The target is a DUF309 domain-containing protein from Ignavibacteria.

Target sequence: MNFQDELLKGVALFNDHEFFQAHDVFEDIWMECKNEEKLFFQGMVQISVGCFHAISGNMRGANSQLEKGIEKLKKFSPLHRKIDLKSLIIDINVLSLEVKKQINDKVGIGYESFPKIKLNLS

Starting nanobody, numbered sequentially rather than by an antibody scheme: QVQLQESGGGLVQAGGSLRLSCAASGSTFNILLMGWYRQAPGKLRELVAAISSDGSTKYADSVKGRFTISRDNAKNTVYLQMNSLKAEDTAVYYCNAGKKEDGTLNAYWGQGTQVTVSS

The predicted pose of the binder on its target:
């Protein structure tokens, strides 16, 4: 089953910081896909939920989801379904460090610290 | 525990260059991510650049093409080459390291070094 159009919809939402809607799209794909693709999309769901919690101020929830998501996504590095996972993993690790600091410091997280999903379109 | 020591800050004219260094010491095993943040008065601390142990990099849009991050894994040292400096680059620059410990990425921060860009 080919979910590439739905994946691109989720990517666009994610990159616009519409993390809740992005997670819905990835979750719909996750429910329909099989085998190793199920692990990949579960990771995408978890990263989206983590980012949603981070932008919403729930830093402990964000931390938990980002850790779970990155462990799944790193198995598909460096490239999967045209997504540059090397780039995404560094972005997630940056946000994870910011989230951990915000648990104590409540300073807010700048948009530069949120991940972007880059597509390898070549 | 990891200790981070920044150096290389100072006063520089607009259009000039500076090179920041940050050396990690102590328990430096499994430092996966090193980077630079900056904070200007009245603003949030923001990412400038980060580099992972495999060489992958991330840059803030405001510094792309002007700043270059590099890393010497043997020395546990990260560098930030800052070219074409602008007044808006004036800030305290903080070194940061992410160390993987028991499945968790733990953050370590330096004391900061002042960069002041004058016209």
């Amino acid at each position: 089953m080919n979910f590439q159009d739905e994946l691109l919809k989720g990517v666009a939402l994610f990159n616009d910081h519409e993390f809740f809607q992005a997670h819905d799209v990835f979750e719909d794909i996750w429910m329909e896909c099989k085998n190793e693709e199920k692990l990949f999309f579960q990771g995408m769901v978890q990263i989206s939920v983590g980012c949603f919690h981070a932008i919403s101020g729930n830093m402990r929830g964000a931390n938990s989801q980002l850790e779970k998501g990155i462990e799944k996504l790193k198995k598909f590095s460096p490239l999967h379904r045209k997504i540059d996972l090397k780039s995404l993993i560094i972005d997630i690790n940056v946000l994870s460090l910011e989230v951990k600091k915000q648990i104590n410091d409540k300073v807010g997280i700048g948009y530069e610290s949120f991940p972007k999903i880059k597509l390898n379109l070549s | 525990q990891v200790q981070l020591q920044e150096s290389g800050g100072g006063l520089v004219q607009a259009g000039g260059s500076l090179r920041l260094s940050c050396a990690a010491s102590g328990s430096t095993f499994n430092i996966l991510l090193m980077g630079w943040y900056r904070q200007a008065p009245g603003k949030l601390r923001e990412l400038v650049a980060a580099i992972s142990s495999d060489g992958s990099t991330k840059y803030a849009d405001s510094v792309k093409g002007r700043f270059t991050i590099s890393r010497d894994n043997a020395k546990n040292t990260v560098y930030l080459q800052m070219n074409s400096l602008k007044a808006e680059d004036t800030a305290v620059y903080y070194c940061n390291a992410g160390k993987k410990e028991d499945g968790t990425l733990n953050a370590y921060w330096g004391q900061g070094t002042q960069v002041t860009v004058s016209s």

All structures and outcomes here come from computation, and no affinity has been measured.

Problem. The first candidate makes two mutations in the template, the best nanobody so far: p.Leu33Ile and p.Ile51Phe. Leu33 (CDR1) rests against target Ile90, Asn93, Val94 and Leu97, while Ile51 (CDR2) grazes Ile90. True or false: the pair is predicted to favor binding.

Solution. False; it is predicted to disfavor binding strongly. No reliable pose emerges. Branching at 33 or aromatic bulk at 51 could be responsible.

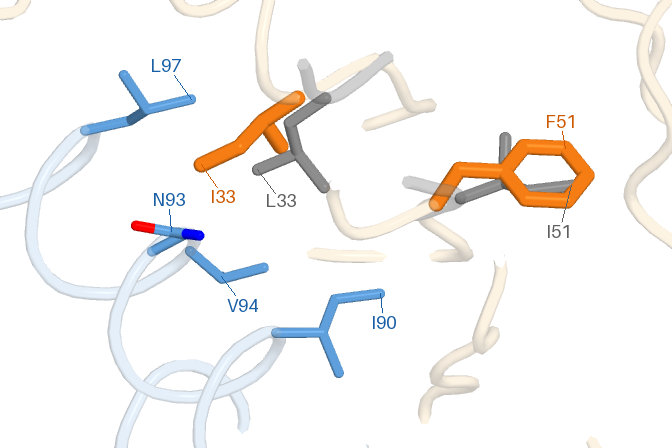
Mutations p.Leu33Ile and p.Ile51Phe overlaid on the template's pose near Ile90, Asn93, Val94 and Leu97, with old side chains gray, new ones orange and target residues blue. The close-ups each come from a single predicted structure, whose polar contacts are dashed; the description keeps to bonds found in a majority of the models.

Problem. In CDR3, Thr104 brushes target Glu67 and Lys100, and Leu105 lies against target Asn93 and Leu97. Claim: combining p.Thr104Phe and p.Leu105Ile gives a better predicted binder. Agree or disagree?

Solution. Disagree; it is predicted to bind far worse. The model cannot place it confidently, and either altered shape might spoil the loop's fit.

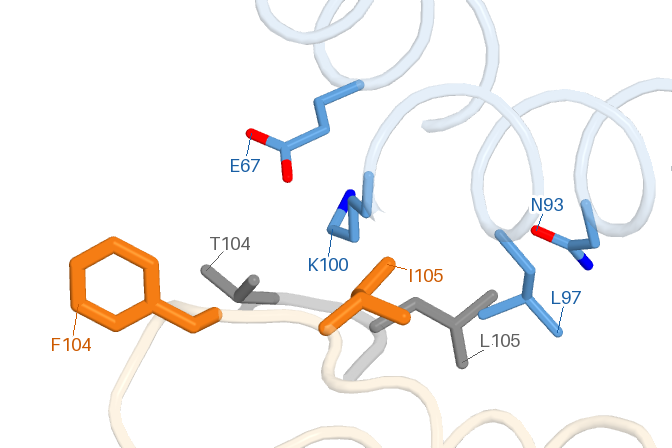
Mutations p.Leu105Ile and p.Thr104Phe overlaid on the template's pose near target Glu67, Asn93, Leu97 and Lys100.

Problem. Ala97, at the base of CDR3, just reaches target Leu97. Characterize the predicted effect of p.Ala97Pro.

Solution. Very unfavorable: modelled binding suffers, with no dependable pose. Proline lacks a backbone NH and may distort the strand supporting the loop.

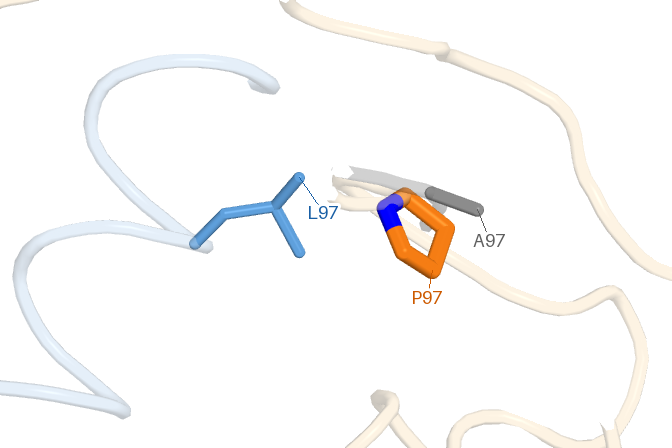
Mutation p.Ala97Pro overlaid on the template's pose beside target Leu97.

Problem. Ser53 (CDR2) has no lasting target contact. What net effect on binding is predicted for p.Ser53Ile?

Solution. Essentially none, so the template stays. Isoleucine finds no partner either, and binder Leu33 loses contact with target Leu97. Added hydrophobicity presumably achieves little this far from the target.

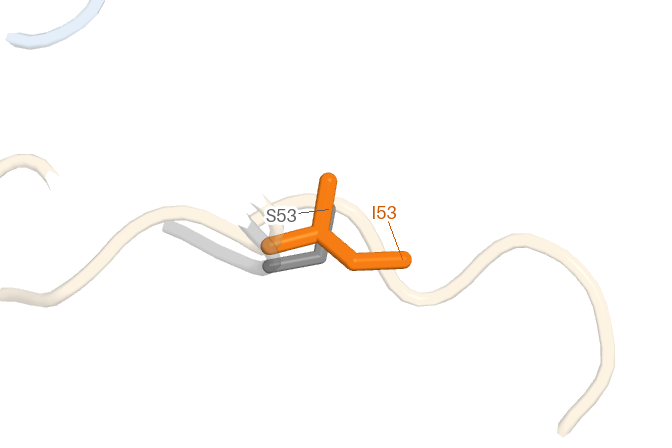
Mutation p.Ser53Ile, with no target residue close enough to draw.

Problem. Would p.Thr104Ile, at the CDR3 position skimming target Glu67 and Lys100, strengthen the predicted grip?

Solution. No, it stays roughly where it was. Ile104 only grazes Glu67, suggesting a peripheral position. The earlier loss could reflect either the larger phenylalanine or p.Leu105Ile.

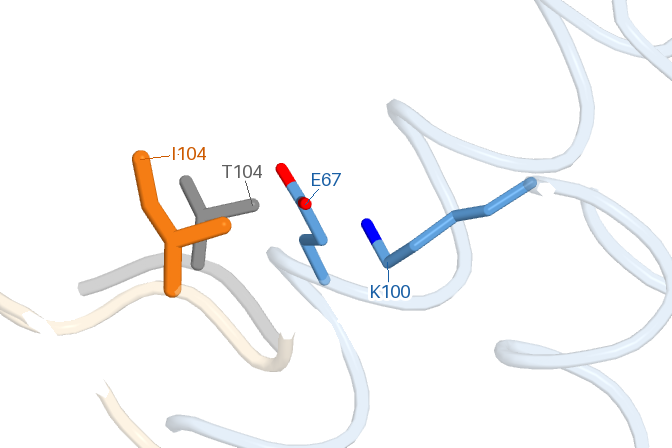
Mutation p.Thr104Ile near target Glu67 and Lys100.

Problem. Phe29 (CDR1) makes no steady target contact, and Thr57 (CDR2) lightly touches target Ile90. True or false: p.Phe29Ser with p.Thr57Ile is predicted to favor binding.

Solution. True, by a large margin, and this candidate becomes the template. Ser29 remains out of contact and Ile57 still only grazes Ile90. The contacts do not explain the gain, and neither mutation can take sole credit.

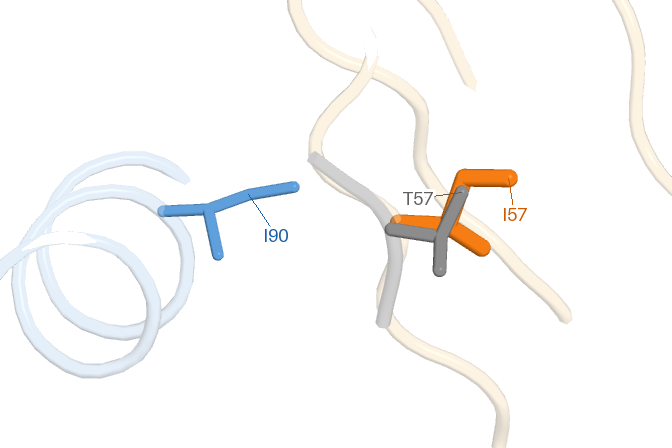
Mutation p.Thr57Ile beside target Ile90.

Problem. Binder Leu33 meets target Ile90, Asn93, Val94 and Leu97. Claim: adding p.Leu33Ile alone improves predicted binding. Agree or disagree?

Solution. Agree; it is predicted to bind better and is carried forward. Ile33 keeps only Ile90 and Asn93. Binder Lys58 gains a hydrogen bond to the target's Phe114 backbone, although binder Lys64 approaches the like-charged target Lys118. The branched side chain may let the nanobody settle differently. This casts suspicion on p.Ile51Phe in the first candidate, though the template has since changed.

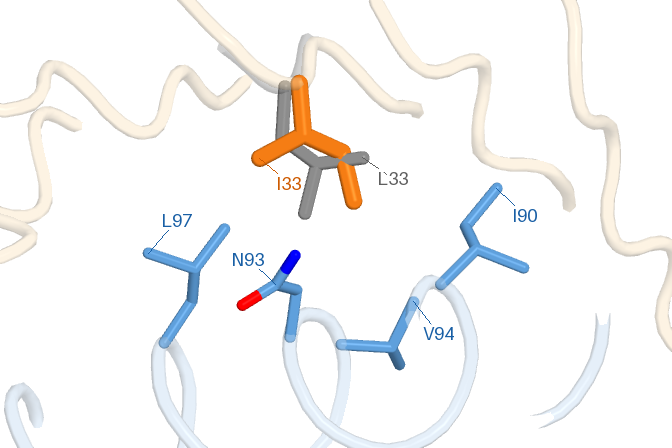
Mutation p.Leu33Ile near target Ile90, Asn93, Val94 and Leu97.

Problem. Ala50 (CDR2) skims target Ile90 and Val94, and Gly98 (CDR3) skims target Leu97. Characterize the predicted effect of p.Ala50Thr with p.Gly98Lys.

Solution. Strongly unfavorable, with no trustworthy pose. Both mutations enlarge small residues facing the target helix, so crowding at either is plausible.

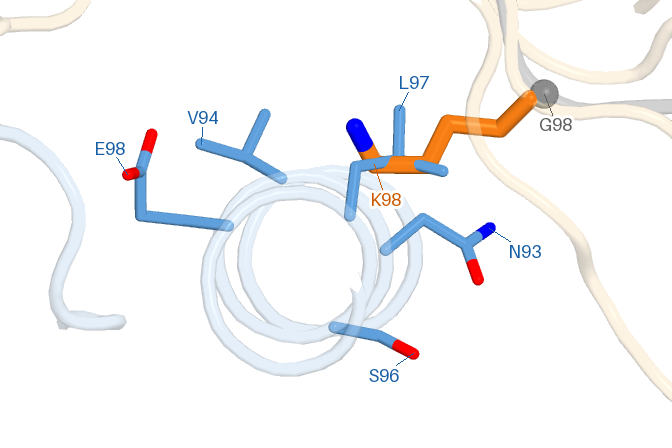
Mutation p.Gly98Lys overlaid on the template's pose near target Asn93, Val94, Ser96, Leu97 and Glu98.

Problem. Ala107 (CDR3) sits against target Leu97. What is the net predicted effect of p.Ala107Gly?

Solution. No appreciable change, and alanine stays. Glycine hardly reaches Leu97, and binder Ile33 loses its packing on target Asn93. The methyl group appears dispensable.

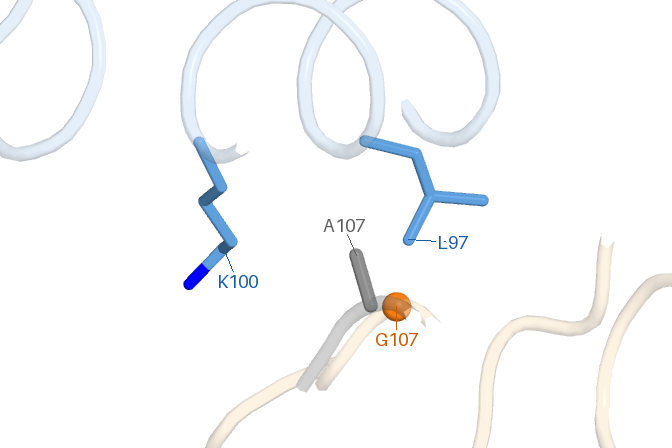
Mutation p.Ala107Gly near target Leu97 and Lys100.

Problem. Binder Ile33 contacts target Ile90 and Asn93, while binder Ile57 grazes Ile90. Would the reversions p.Ile33Leu and p.Ile57Thr together tighten the modelled grip?

Solution. No, they weaken it greatly. Leu33 regains target Val94 and Leu97, Thr57 still grazes Ile90, and binder Tyr37 gains a hydrogen bond to target Glu98. However, the framework loses Arg45's salt bridge to Glu98, along with the packing of Leu44 and Leu47 on target Gly108 and Glu112. Those contacts may matter more. Ser29 alone cannot sustain the gains, and the size of the drop suggests that Ile57 contributes.

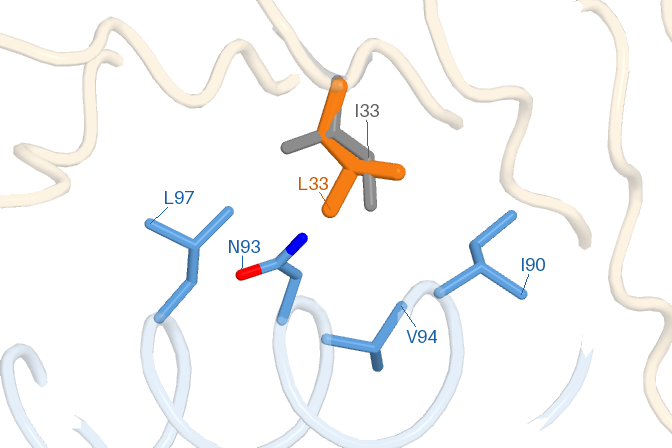
Mutation p.Ile33Leu near target Ile90, Asn93, Val94 and Leu97.

Problem. Ser56 (CDR2) leans on target Ile90, whereas Asp102 (CDR3) has no stable target contact. True or false: p.Ser56Ala with p.Asp102Gly is predicted to favor binding.

Solution. False; predicted binding falls steeply. Ala56 touches both Lys86 and Ile90 of the target, and Gly102 has no steady partner. These contacts leave the loss unexplained.

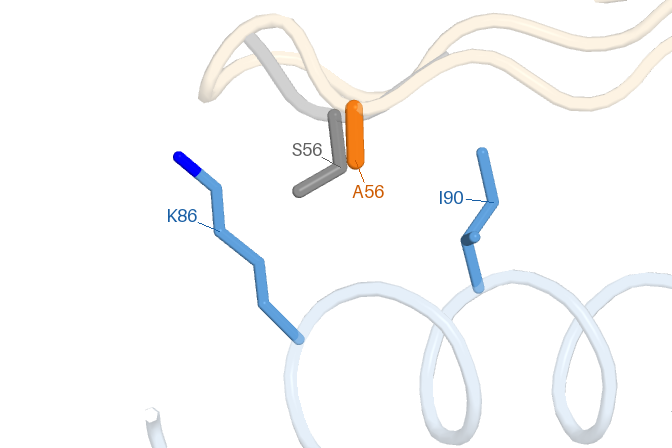
Mutation p.Ser56Ala near target Lys86 and Ile90.

Problem. Asp54 (CDR2) just reaches target Lys86. Claim: p.Asp54Val makes a better predicted binder. Agree or disagree?

Solution. Disagree; it is predicted to be much worse. Valine still grazes Lys86, binder Tyr37 gains contacts with target Val94 and Glu98, and binder Lys64 leaves target Lys118. Aspartate may matter by attracting Lys86 or by shaping the CDR2 turn.

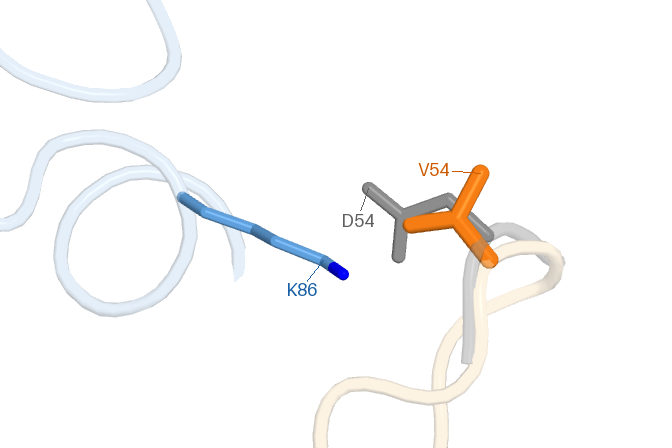
Mutation p.Asp54Val beside target Lys86.

Problem. Binder Leu105 covers target Asn93 and Leu97, and its backbone hydrogen-bonds to target Lys100. Characterize the predicted effect of p.Leu105Asp.

Solution. Highly unfavorable: no credible pose remains. Placing a carboxylate against Leu97 probably sacrifices hydrophobic packing and carries a desolvation cost.

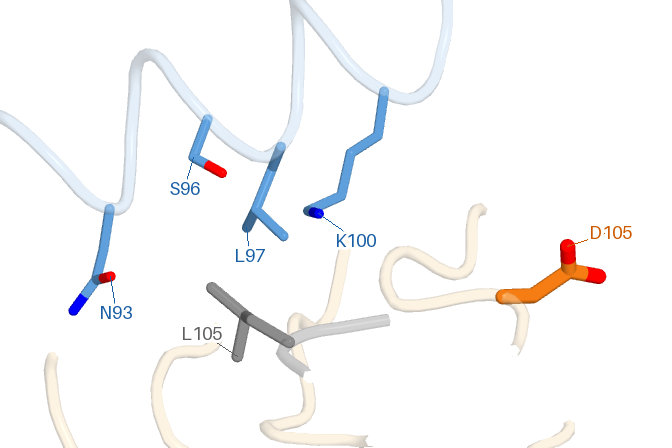
Mutation p.Leu105Asp overlaid on the template's pose near target Asn93, Ser96, Leu97 and Lys100.

Problem. Binder Ser56 rests on target Ile90. What net effect is predicted for p.Ser56Ala by itself?

Solution. A clear net loss. Alanine again adds target Lys86, but binder Leu44, Leu47 and Ala107 lose their packing on target Gly108, Glu112 and Leu97, respectively. The hydroxyl may help position CDR2. The steeper fall of the earlier pair suggests that p.Asp102Gly also does harm.

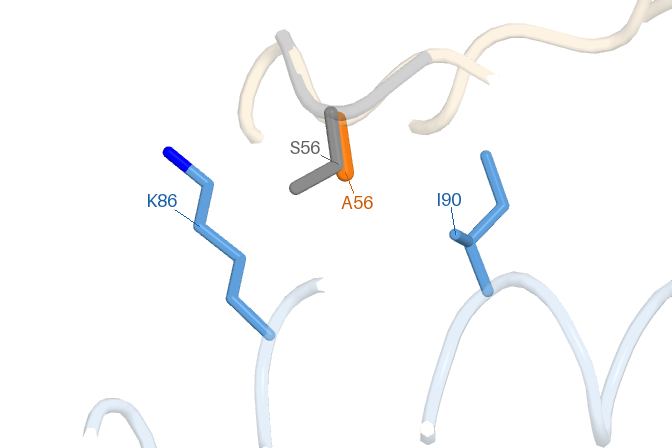
Mutation p.Ser56Ala alone, near target Lys86 and Ile90.

Problem. Binder Ile33 meets target Ile90 and Asn93, and binder Leu105 meets Asn93, Leu97 and Lys100. Would p.Ile33Pro with p.Leu105His strengthen the predicted grip?

Solution. No, it weakens sharply, and the pose becomes uncertain. Proline could distort CDR1, or polar histidine could suit Leu97 poorly; this candidate cannot separate the two.

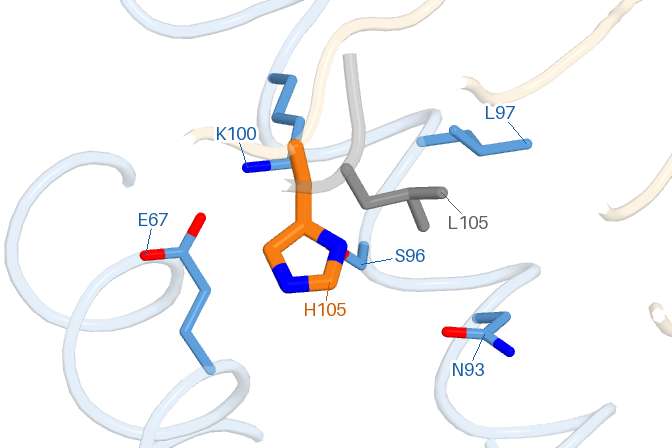
Mutation p.Leu105His overlaid on the template's pose near target Glu67, Asn93, Ser96, Leu97 and Lys100.

Problem. The binder's own Lys100 (CDR3) forms a salt bridge with target Glu71 and lies near target Lys74. True or false: p.Lys100Glu is predicted to favor binding.

Solution. True, and it enters the template. Glu100 pairs with Lys74, likely helping by turning repulsion into attraction. Binder Tyr37 and Arg45 gain hydrogen bonds to the target backbone at Val94 and Gly110, and binder Leu44 reaches target Ile109, while Arg45 stops packing on target Lys101.

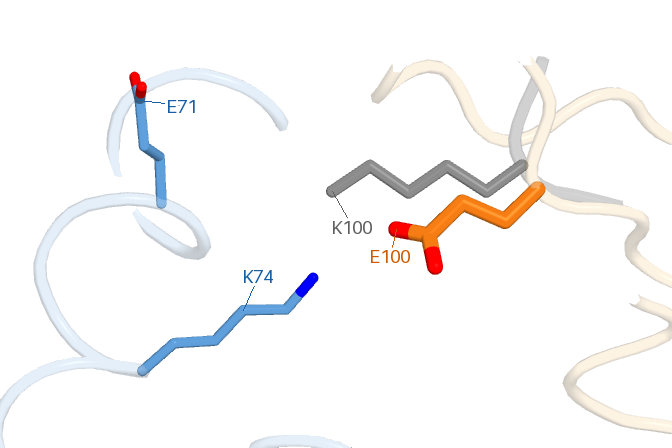
Mutation p.Lys100Glu near target Glu71 and Lys74.

The best design carries p.Phe29Ser, p.Leu33Ile, p.Thr57Ile and p.Lys100Glu. It has a confidently modelled interface and is predicted to bind far better than the starting nanobody.

Final sequence: QVQLQESGGGLVQAGGSLRLSCAASGSTSNILIMGWYRQAPGKLRELVAAISSDGSIKYADSVKGRFTISRDNAKNTVYLQMNSLKAEDTAVYYCNAGKEEDGTLNAYWGQGTQVTVSS

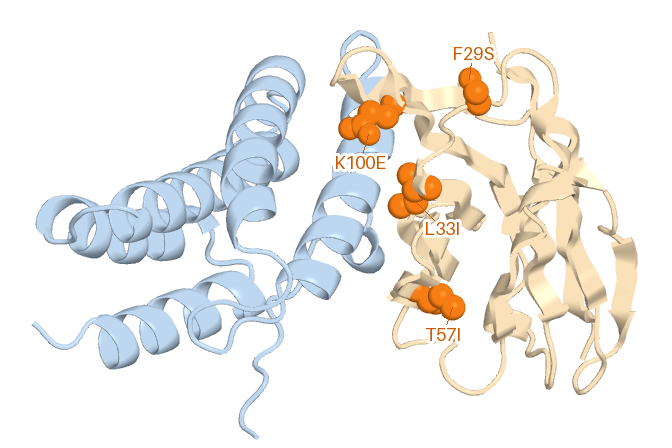
The final complex, with the target pale blue, the binder pale orange and side chains differing from the start as orange spheres.

The predictions favor nonpolar cover for the target helix from Ile90 to Lys101, supplied by binder Ile33, Leu47, Leu105 and Trp109, with isoleucine at 57 nearby. They favor complementary charges around it: binder Lys58 against target Asp91, Arg45 against Glu98, and Glu100 against Lys74. Framework residues 44 to 47 hold target Gly108 to Ser113 through packing and backbone hydrogen bonds, though they were never mutated.

The predictions also favor keeping binder Asp54 and Ser56, and avoiding proline at 97 or aspartate at 105. Extra bulk at 50, 51 or 98, proline at 33 and glycine at 102 are suspect, but were tested only in pairs. Isoleucine at 53 or 104 and glycine at 107 offer no predicted advantage.